Recognition of a Glutaredoxin Family Protein by a Nanobody

The site on this glutaredoxin family protein from a Tissierellia bacterium posed a problem of mixed chemistry. Across its loops and helices, nonpolar side chains lay among lysines, small polar residues and exposed peptide groups. A binder had to cover the nonpolar surface while compensating any polar groups it deprived of water.

Target sequence: MKKILIYSANSCSNCTAAKEYIKEKGYDYEEKNVSLDPEAKKELIGMGYMKVPVIMIDDDVVVGFNKSKLDELL

Starting nanobody: EVQLVESGGGLVQAGGSLRLSCAASGFTVSKYSTTWYRQAPGKEREWVAAITSNGRTIYADSVKGRFTISRDNSKNTVYLQMNSLKPEDTAVYYCNVLQVSDGGELEDYWGQGTQVTVSS

Folding the sequences together gives this model.
Amino acid sequence: MKKILIYSANSCSNCTAAKEYIKEKGYDYEEKNVSLDPEAKKELIGMGYMKVPVIMIDDDVVVGFNKSKLDELL
Amino acid sequence: EVQLVESGGGLVQAGGSLRLSCAASGFTVSKYSTTWYRQAPGKEREWVAAITSNGRTIYADSVKGRFTISRDNSKNTVYLQMNSLKPEDTAVYYCNVLQVSDGGELEDYWGQGTQVTVSS
């Protein structure tokens, strides 16, 4: 099973869309919400990202909601 | 223009209390998460307390039970009540607001900080 981690935030329509898309494809995911969790914010910014969602699929990273890239990796 | 102004810092003896204020202008502070950070000399900036848009509060283990974050929406201000202060709480305290656009872009706003010094 692929391990999927999504960094998300409140009021982020692309984050909602990404989570829905991944569930529609039949995958579970762990979520870290940077609006609700200061450690998640520290992690995301520490990796150099200033955009959500950031979707980690095993060792791969997808920045933003990119269906093409998700289709390739899932 | 977005501005955050911290106040209420100072010198206090160990065991004492201070209340910090973070006054926000240019936006409605309750729409976003607000986090208090601190930075001691030679150390990395670390978070201590946060309040979310829906009013949930979160504390770092080092301050749980001693610090209380709160918000007064009528004054557009977030507070940090610091009780039972220890010398290791000495730091510059910063207020931070994370804004998120509908498209997911993050904007991180910081005040200039207020010094808290706790003498033994």

All structures and binding effects described here were computed, and would need confirmation by experiment. Numbering runs sequentially along each chain rather than by an antibody scheme, and residues belong to the nanobody unless assigned to the target.

The starting design engaged the site mainly through its third complementarity-determining loop (CDR3), assisted by CDR1, CDR2 and the framework. Each trial applied mutations to the best design so far, called the reference, and was compared with it.

Trial 1. Ile58Tyr and Leu98Phe introduced aromatic rings. Ile58 in CDR2 had grazed target Leu36 and Pro38, while Leu98 in CDR3 had rested against target Val34 and Lys41. The mutations left the predicted hold on the target far looser, and the starting design remained the reference. No reliable binding geometry emerged. Either rigid ring may have been hard to accommodate.

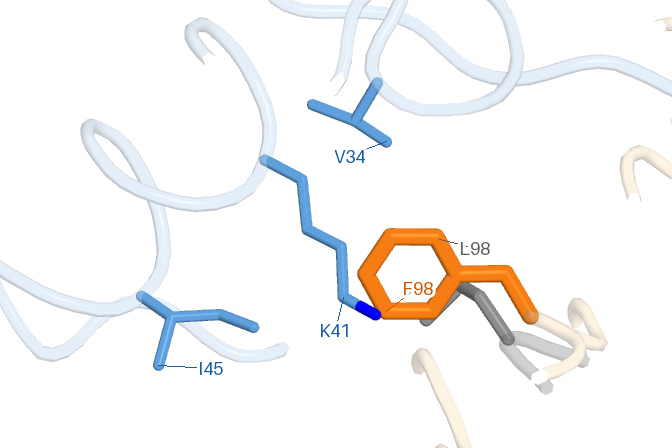
Leu98Phe beside target Val34, Lys41 and Ile45, with the old side chain in gray, the new one in orange and target residues in blue. Each close-up shows one of several predicted models, with close polar atoms joined by dashes; the description keeps to bonds found in a majority of the models.

Trial 2. Val100Arg and Gly104Leu enlarged two CDR3 residues. Val100 had packed against target Ala9, and Gly104 had formed a backbone hydrogen bond with target Val52. Following these mutations, the target was predicted to be bound much worse, and both were discarded. The nanobody could not be placed with confidence. A charge at a small nonpolar contact, or a side chain where the backbones met, could have been responsible.

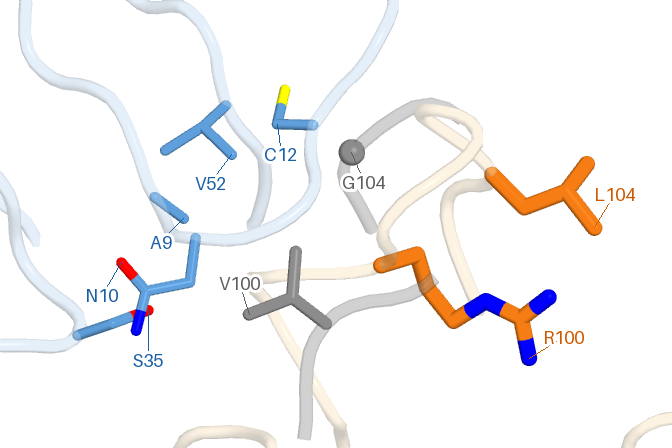
Val100Arg and Gly104Leu near target Ala9, Asn10, Cys12 and Val52.

Trial 3. Ser33Thr in CDR1 accompanied Glu105Leu in CDR3. Ser33 had touched target Ser35 and hydrogen-bonded to its backbone, while Glu105 had packed and formed a salt bridge with target Lys51. Incorporating the pair raised predicted affinity, and the variant became the reference. Thr33 preserved the hydrogen bond, whereas Leu105 only brushed target Met50 and Lys51. The contacts did not explain the gain, but suggested that the salt bridge was dispensable.

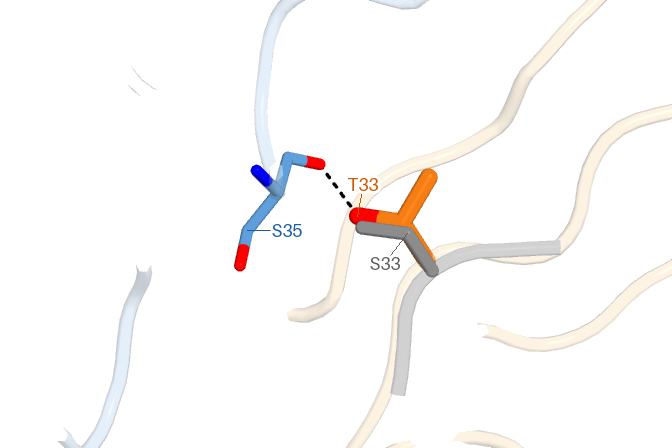
Ser33Thr beside target Ser35.

Trial 4. Gly103Asp and Leu105Glu added acidic groups to CDR3. Gly103 had made only marginal contact with target Asn14, Lys51 and Val52, as had Leu105 with target Met50 and Lys51. The pair proved essentially neutral for predicted binding, so the reference stood. Asp103 hydrogen-bonded through its backbone to target Asn14, and Glu105 recovered the packing and salt bridge with target Lys51. These polar contacts perhaps only repaid the cost of displacing water.

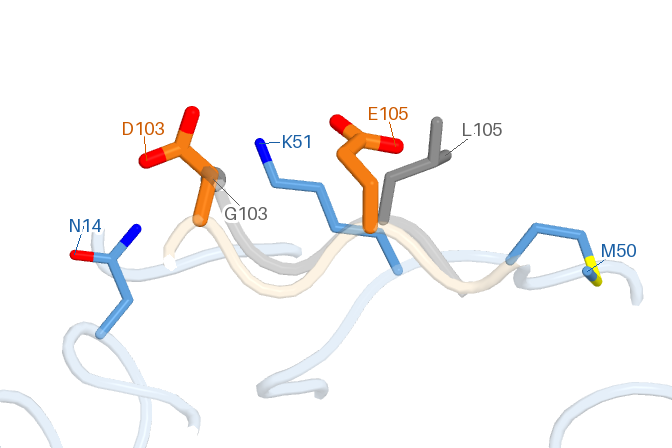
Gly103Asp and Leu105Glu near target Asn14, Met50 and Lys51.

Trial 5. Leu106Tyr and Asp108Trp altered the far end of CDR3. Leu106 had packed against target Met50 and Val52 and shared a backbone hydrogen bond with the methionine. Asp108 had formed a salt bridge with target Lys41. The computed effect on binding was strongly unfavorable, and neither mutation was kept. No dependable complex was obtained, possibly because the rings crowded the interface while target Lys41 lost its counter-charge.

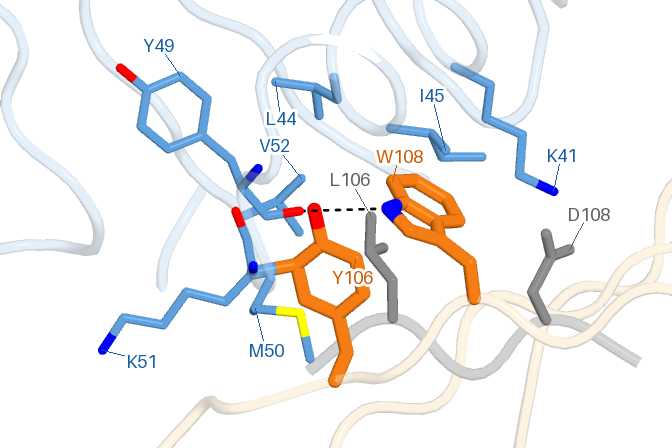
Leu106Tyr and Asp108Trp near target Lys41, Ile45, Met50 and Val52.

Trial 6. Ile58Val and Asp108Ser shortened the side chains that had skimmed target Leu36 and Pro38 and paired with target Lys41, respectively. With both applied, predicted binding was greatly reduced, and the reference was retained. The binding mode was again uncertain. Added bulk could not be blamed here, which pointed toward the missing carboxylate, although a contribution from Val58 could not be excluded.

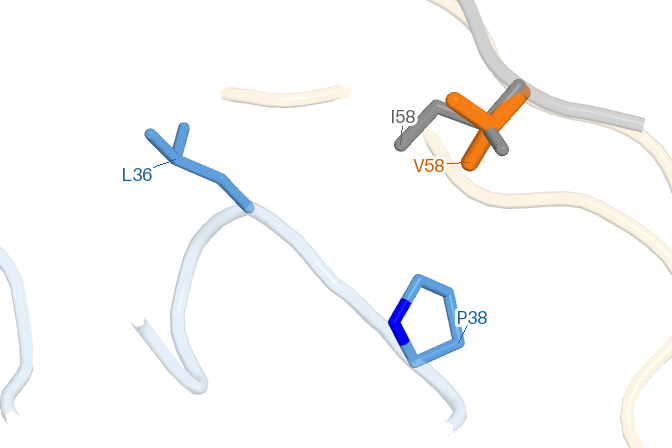
Ile58Val beside target Leu36 and Pro38.

Trial 7. Thr52Val replaced a hydroxyl with a methyl where CDR2 packed against target Leu36, and Asp108Glu lengthened the acidic partner of target Lys41. The mutations left the modelled hold tighter, and both entered the reference. Val52 still lay against target Leu36, while Glu108 kept the salt bridge and also reached target Ile45. Framework Tyr37 gained a hydrogen bond to target Lys41, and Ile58 and Val100 settled against target Leu36 and Ala9, respectively. The extra methylene plausibly combined charge pairing with nonpolar contact, though Val52 may have shared the credit.

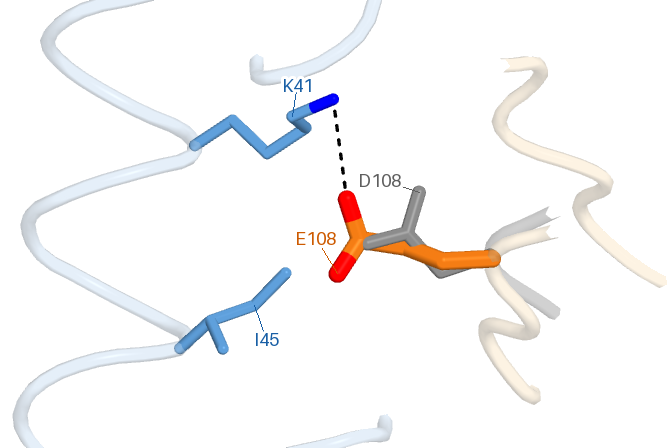
Asp108Glu beside target Lys41 and Ile45.

Trial 8. Ser53Asn and Ile58Leu both lay in CDR2. Ser53 had scarcely reached target Asn10, and Ile58 now packed against target Leu36 and Pro38. Following the changes, the target was expected to be bound far worse, and they were dropped. Asn53 packed and hydrogen-bonded with target Asn10, but Leu58 lost target Pro38. The hydrogen bond from framework Trp47 to target Glu39 and the Val100 contact with target Ala9 also disappeared. One local gain apparently could not offset a poorer fit elsewhere.

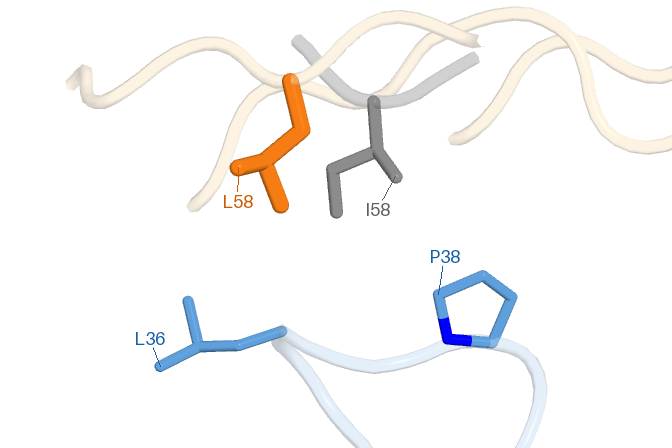
Ile58Leu beside target Leu36 and Pro38.

Trial 9. Thr33Phe was combined with Asp102Ser in CDR3. Thr33 had hydrogen-bonded to the backbone of target Ser35, and Asp102 had engaged target Ser13 through both backbone and side chain. Incorporating the pair sharply lowered predicted affinity, leaving the reference in place. Phe33 spread over target Ser35 to Pro38 and Lys41 but supplied no hydrogen bond, while Ser102 kept only its backbone bonds. Broader packing seemed a poor substitute for these polar contacts.

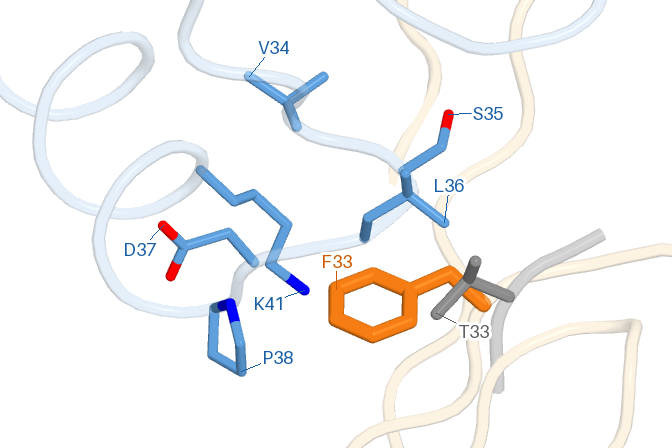
Thr33Phe near target Ser35, Leu36, Asp37, Pro38 and Lys41.

Trial 10. Leu98Trp enlarged the residue lying against target Val34 and Lys41, and Gly104Val added a branched side chain at the backbone bond to target Val52. The pair amounted to a large loss of predicted binding and was set aside. No convincing arrangement of the two proteins was found. Both positions had been enlarged before with the same result, suggesting limited room at one or both.

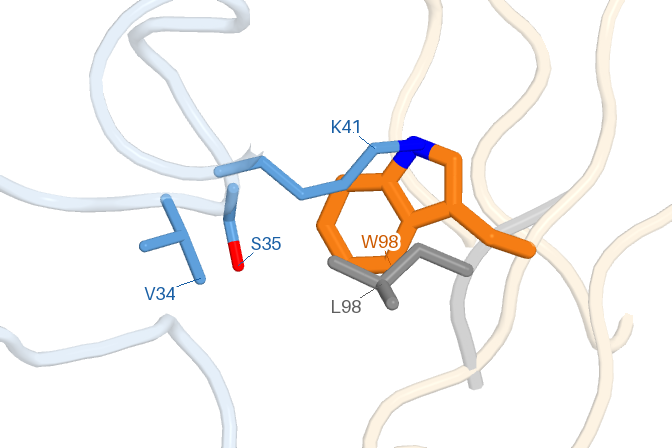
Leu98Trp near target Val34, Ser35 and Lys41.

Trial 11. Val52Tyr and Leu105Glu replaced aliphatic residues that had packed against target Leu36 and Lys51, respectively. The computed effect on binding was favorable, and this variant became the reference. Tyr52 both covered target Leu36 and hydrogen-bonded to its backbone, while Glu105 packed against target Lys51 without a salt bridge. Framework Glu44 gained a salt bridge to target Lys42, although Ile58 left target Leu36. Since Leu105Glu had been part of a neutral pair in trial 4, the dual contact of tyrosine was the likelier cause.

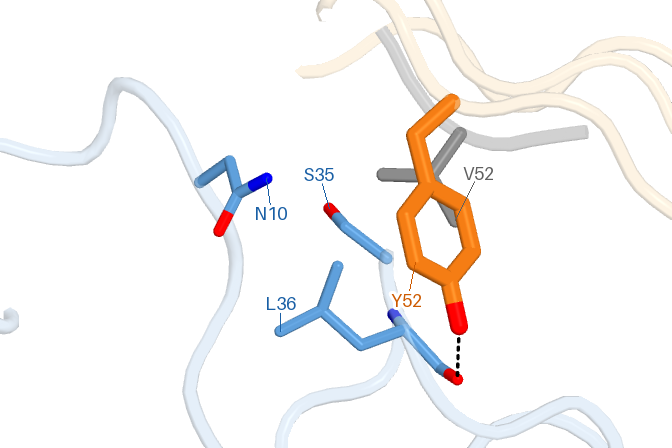
Val52Tyr near target Asn10, Ser35 and Leu36.

Trial 12. Tyr52Lys replaced the ring and hydroxyl at target Leu36, and Gly104Tyr replaced the glycine bonded to target Val52. With these applied, modelled binding was greatly weakened, and neither was adopted. Lys52 retained packing alone. Tyr104 kept its backbone bond and touched target Lys51, so a large residue could fit there. However, Val100 left target Ala9, Asp102 lost a backbone bond to target Ser13, and the Glu44 salt bridge opened, suggesting that the interface had shifted.

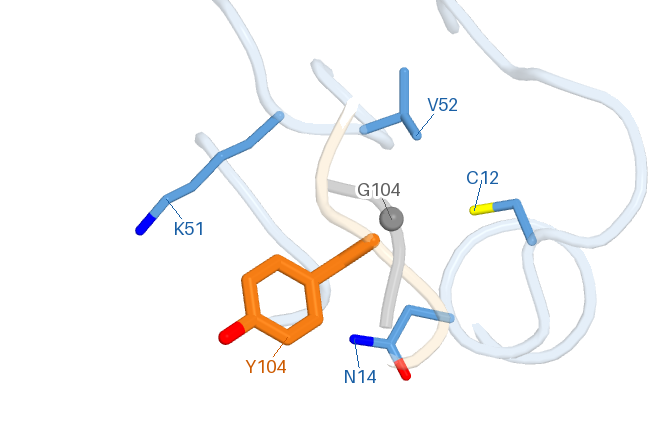
Gly104Tyr near target Cys12, Asn14, Lys51 and Val52.

Trial 13. Leu98Val shortened the side chain touching target Val34 and Lys41, while Glu108Ile replaced the acid that met target Lys41 and Ile45. The mutations left the predicted hold much looser, and the reference stood. Val98 no longer reached target Val34. Ile108 packed against target Ile45 and Met50 but could not form a salt bridge. Thr35 replaced Tyr37 as a hydrogen-bond partner of target Lys41, which probably did not make up for the missing charge.

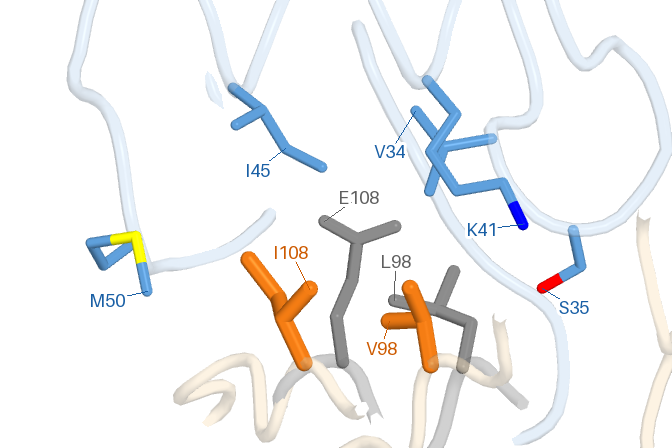
Glu108Ile and Leu98Val near target Val34, Lys41, Ile45 and Met50.

Trial 14. Thr33Lys was paired with Leu106Val. Thr33 had bonded to the backbone of target Ser35, and Leu106 had packed across target Met50, Lys51 and Val52 while bonding to the methionine backbone. Following these mutations, the target was predicted to be bound far worse, and both were rejected. The model gave no trustworthy placement. Lysine may have been too long for the threonine site, or valine a poor fit for the leucine site.

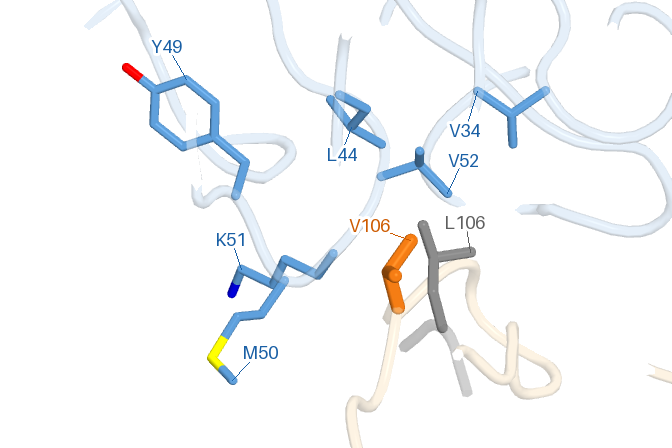
Leu106Val near target Val34, Leu44, Met50, Lys51 and Val52.

Trial 15. Tyr52Thr restored the original residue where tyrosine had packed and bonded with target Leu36, and Asp102Arg reversed the charge hydrogen-bonded to target Ser13. Incorporating them reduced predicted affinity, though less severely than in the preceding trial, and the reference was kept. Thr52 only packed, and the Glu44 salt bridge was lost. Arg102 still bonded to target Ser13 through backbone and side chain, which may have limited the damage.

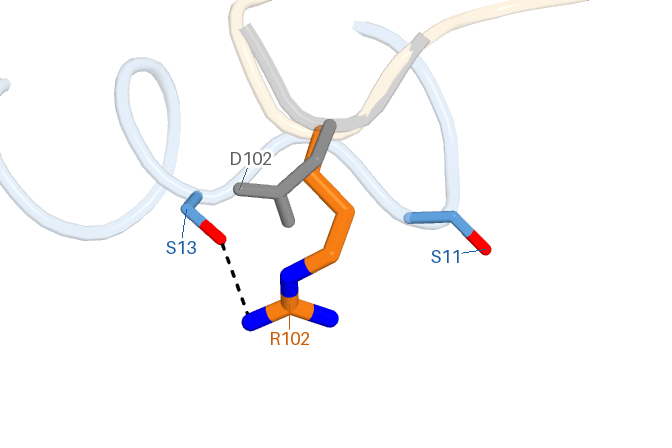
Asp102Arg beside target Ser11 and Ser13.

Trial 16. Tyr52Phe removed the hydroxyl from the ring at target Leu36, and Leu98Phe placed a ring against target Val34 and Lys41. Together they represented a heavy loss of computed binding, and neither was carried forward. Both phenylalanines kept the earlier packing partners, but the hydrogen bond to target Leu36 vanished, as did every bond from Asp102 to target Ser13. Phe98 may have displaced CDR3, although its effect could not be separated from that of the missing hydroxyl.

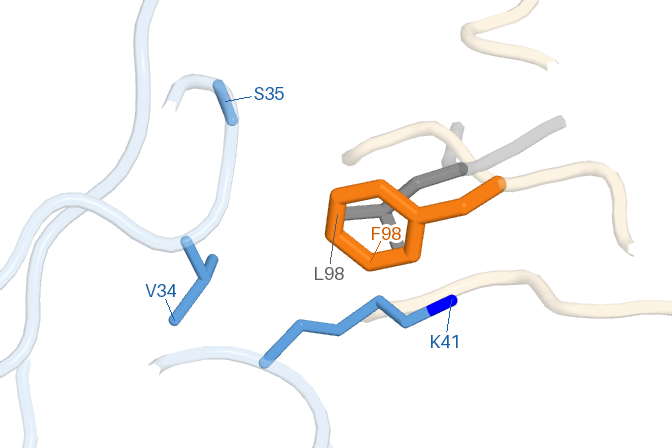
Leu98Phe near target Val34, Ser35 and Lys41.

Trial 17. Leu98Tyr again altered the contact with target Val34 and Lys41, while Glu107Ala trimmed a CDR3 residue that had only grazed target Met50. The predicted effect on binding was highly unfavorable, and the reference was unchanged. No well-defined complex resulted. Because Glu107 had made so little contact, suspicion fell on Tyr98, consistent with the other aromatic residues tried there.

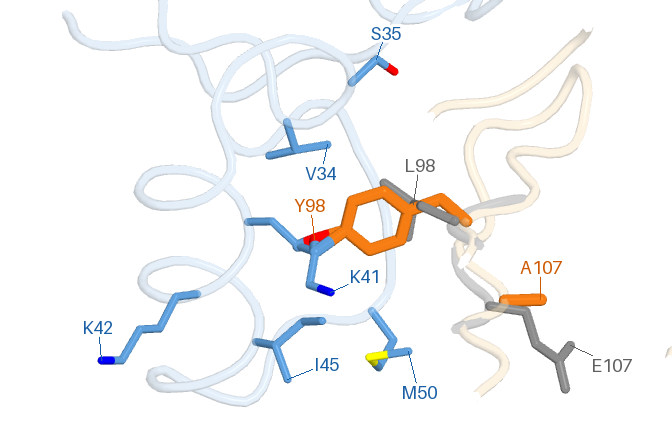
Leu98Tyr and Glu107Ala near target Val34, Lys41, Ile45 and Met50.

Trial 18. Tyr52Val replaced the residue packed and bonded to target Leu36, and Leu106Val shortened the one spanning target Met50 to Val52. With both applied, expected binding was much reduced, and the variant was discarded. Val106 kept the same partners and backbone bond, but Val52 lacked the hydrogen bond, Glu105 left target Lys51, and the Glu44 salt bridge disappeared. Valine at position 52 had served in an earlier reference, so Val106 may have packed less well than its surviving contacts implied.

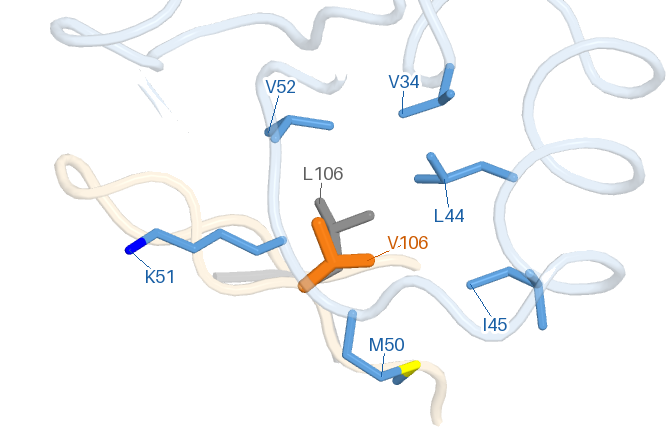
Leu106Val near target Val34, Met50, Lys51 and Val52.

Trial 19. Thr33Gly and Tyr52Ile removed the hydroxyls that had bonded to the backbones of target Ser35 and Leu36. The mutations left the predicted hold far looser, and the reference was retained. Gly33 made no lasting contact, and Ile52 merely packed against target Leu36. The salt bridges of Glu44 and Glu108 were also lost, although Thr35 gained a hydrogen bond to target Lys41. The two hydroxyls may therefore have helped to position the whole nanobody.

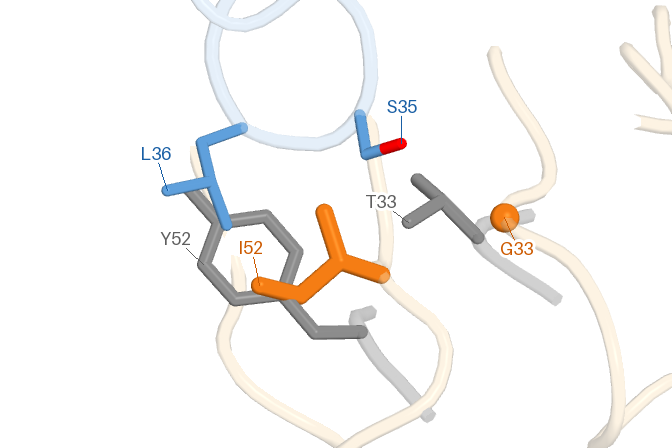
Tyr52Ile and Thr33Gly beside target Ser35 and Leu36.

The best design overall was that of trial 11, with a confidently modelled interface and predicted binding far better than that of the start. It carried Ser33Thr, Thr52Tyr and Asp108Glu, position 105 having returned to glutamate.

Final nanobody: EVQLVESGGGLVQAGGSLRLSCAASGFTVSKYTTTWYRQAPGKEREWVAAIYSNGRTIYADSVKGRFTISRDNSKNTVYLQMNSLKPEDTAVYYCNVLQVSDGGELEEYWGQGTQVTVSS

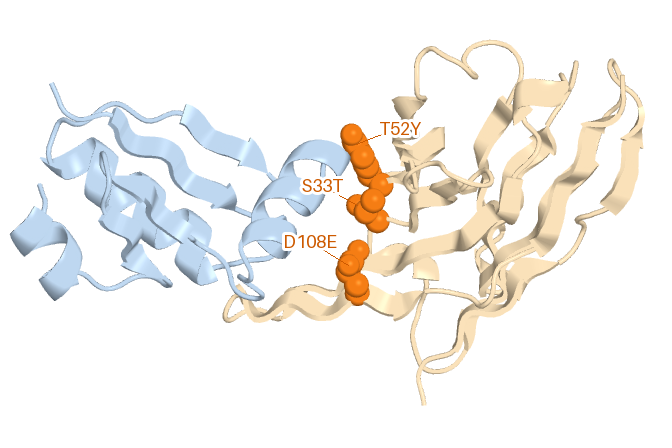
The final complex, with the target in pale blue, the nanobody in pale orange and side chains that differ from the start as orange spheres.

The predictions favored a binder that satisfied the target's exposed backbone: a small hydroxyl-bearing residue at position 33 for target Ser35, tyrosine at 52 for target Leu36, and main-chain bonds from Gly104 and Leu106 to target Val52 and Met50. They also favored an acid at 108, preferably glutamate, which joined Tyr37 and Asn96 around target Lys41. Asp102 secured target Ser13, while Leu98, Leu106, Val100 and Ile58 supplied aliphatic packing and Trp47 covered target Pro38. Position 105 accepted either glutamate or leucine.

The changes to avoid, on these predictions, were removing the charge at 108 or the hydroxyls at 33 and 52, enlarging Gly104, and making either leucine aromatic or shorter. Because mutations were tried in pairs, these preferences remained inferences, best supported where the same position gave a consistent result with different partners.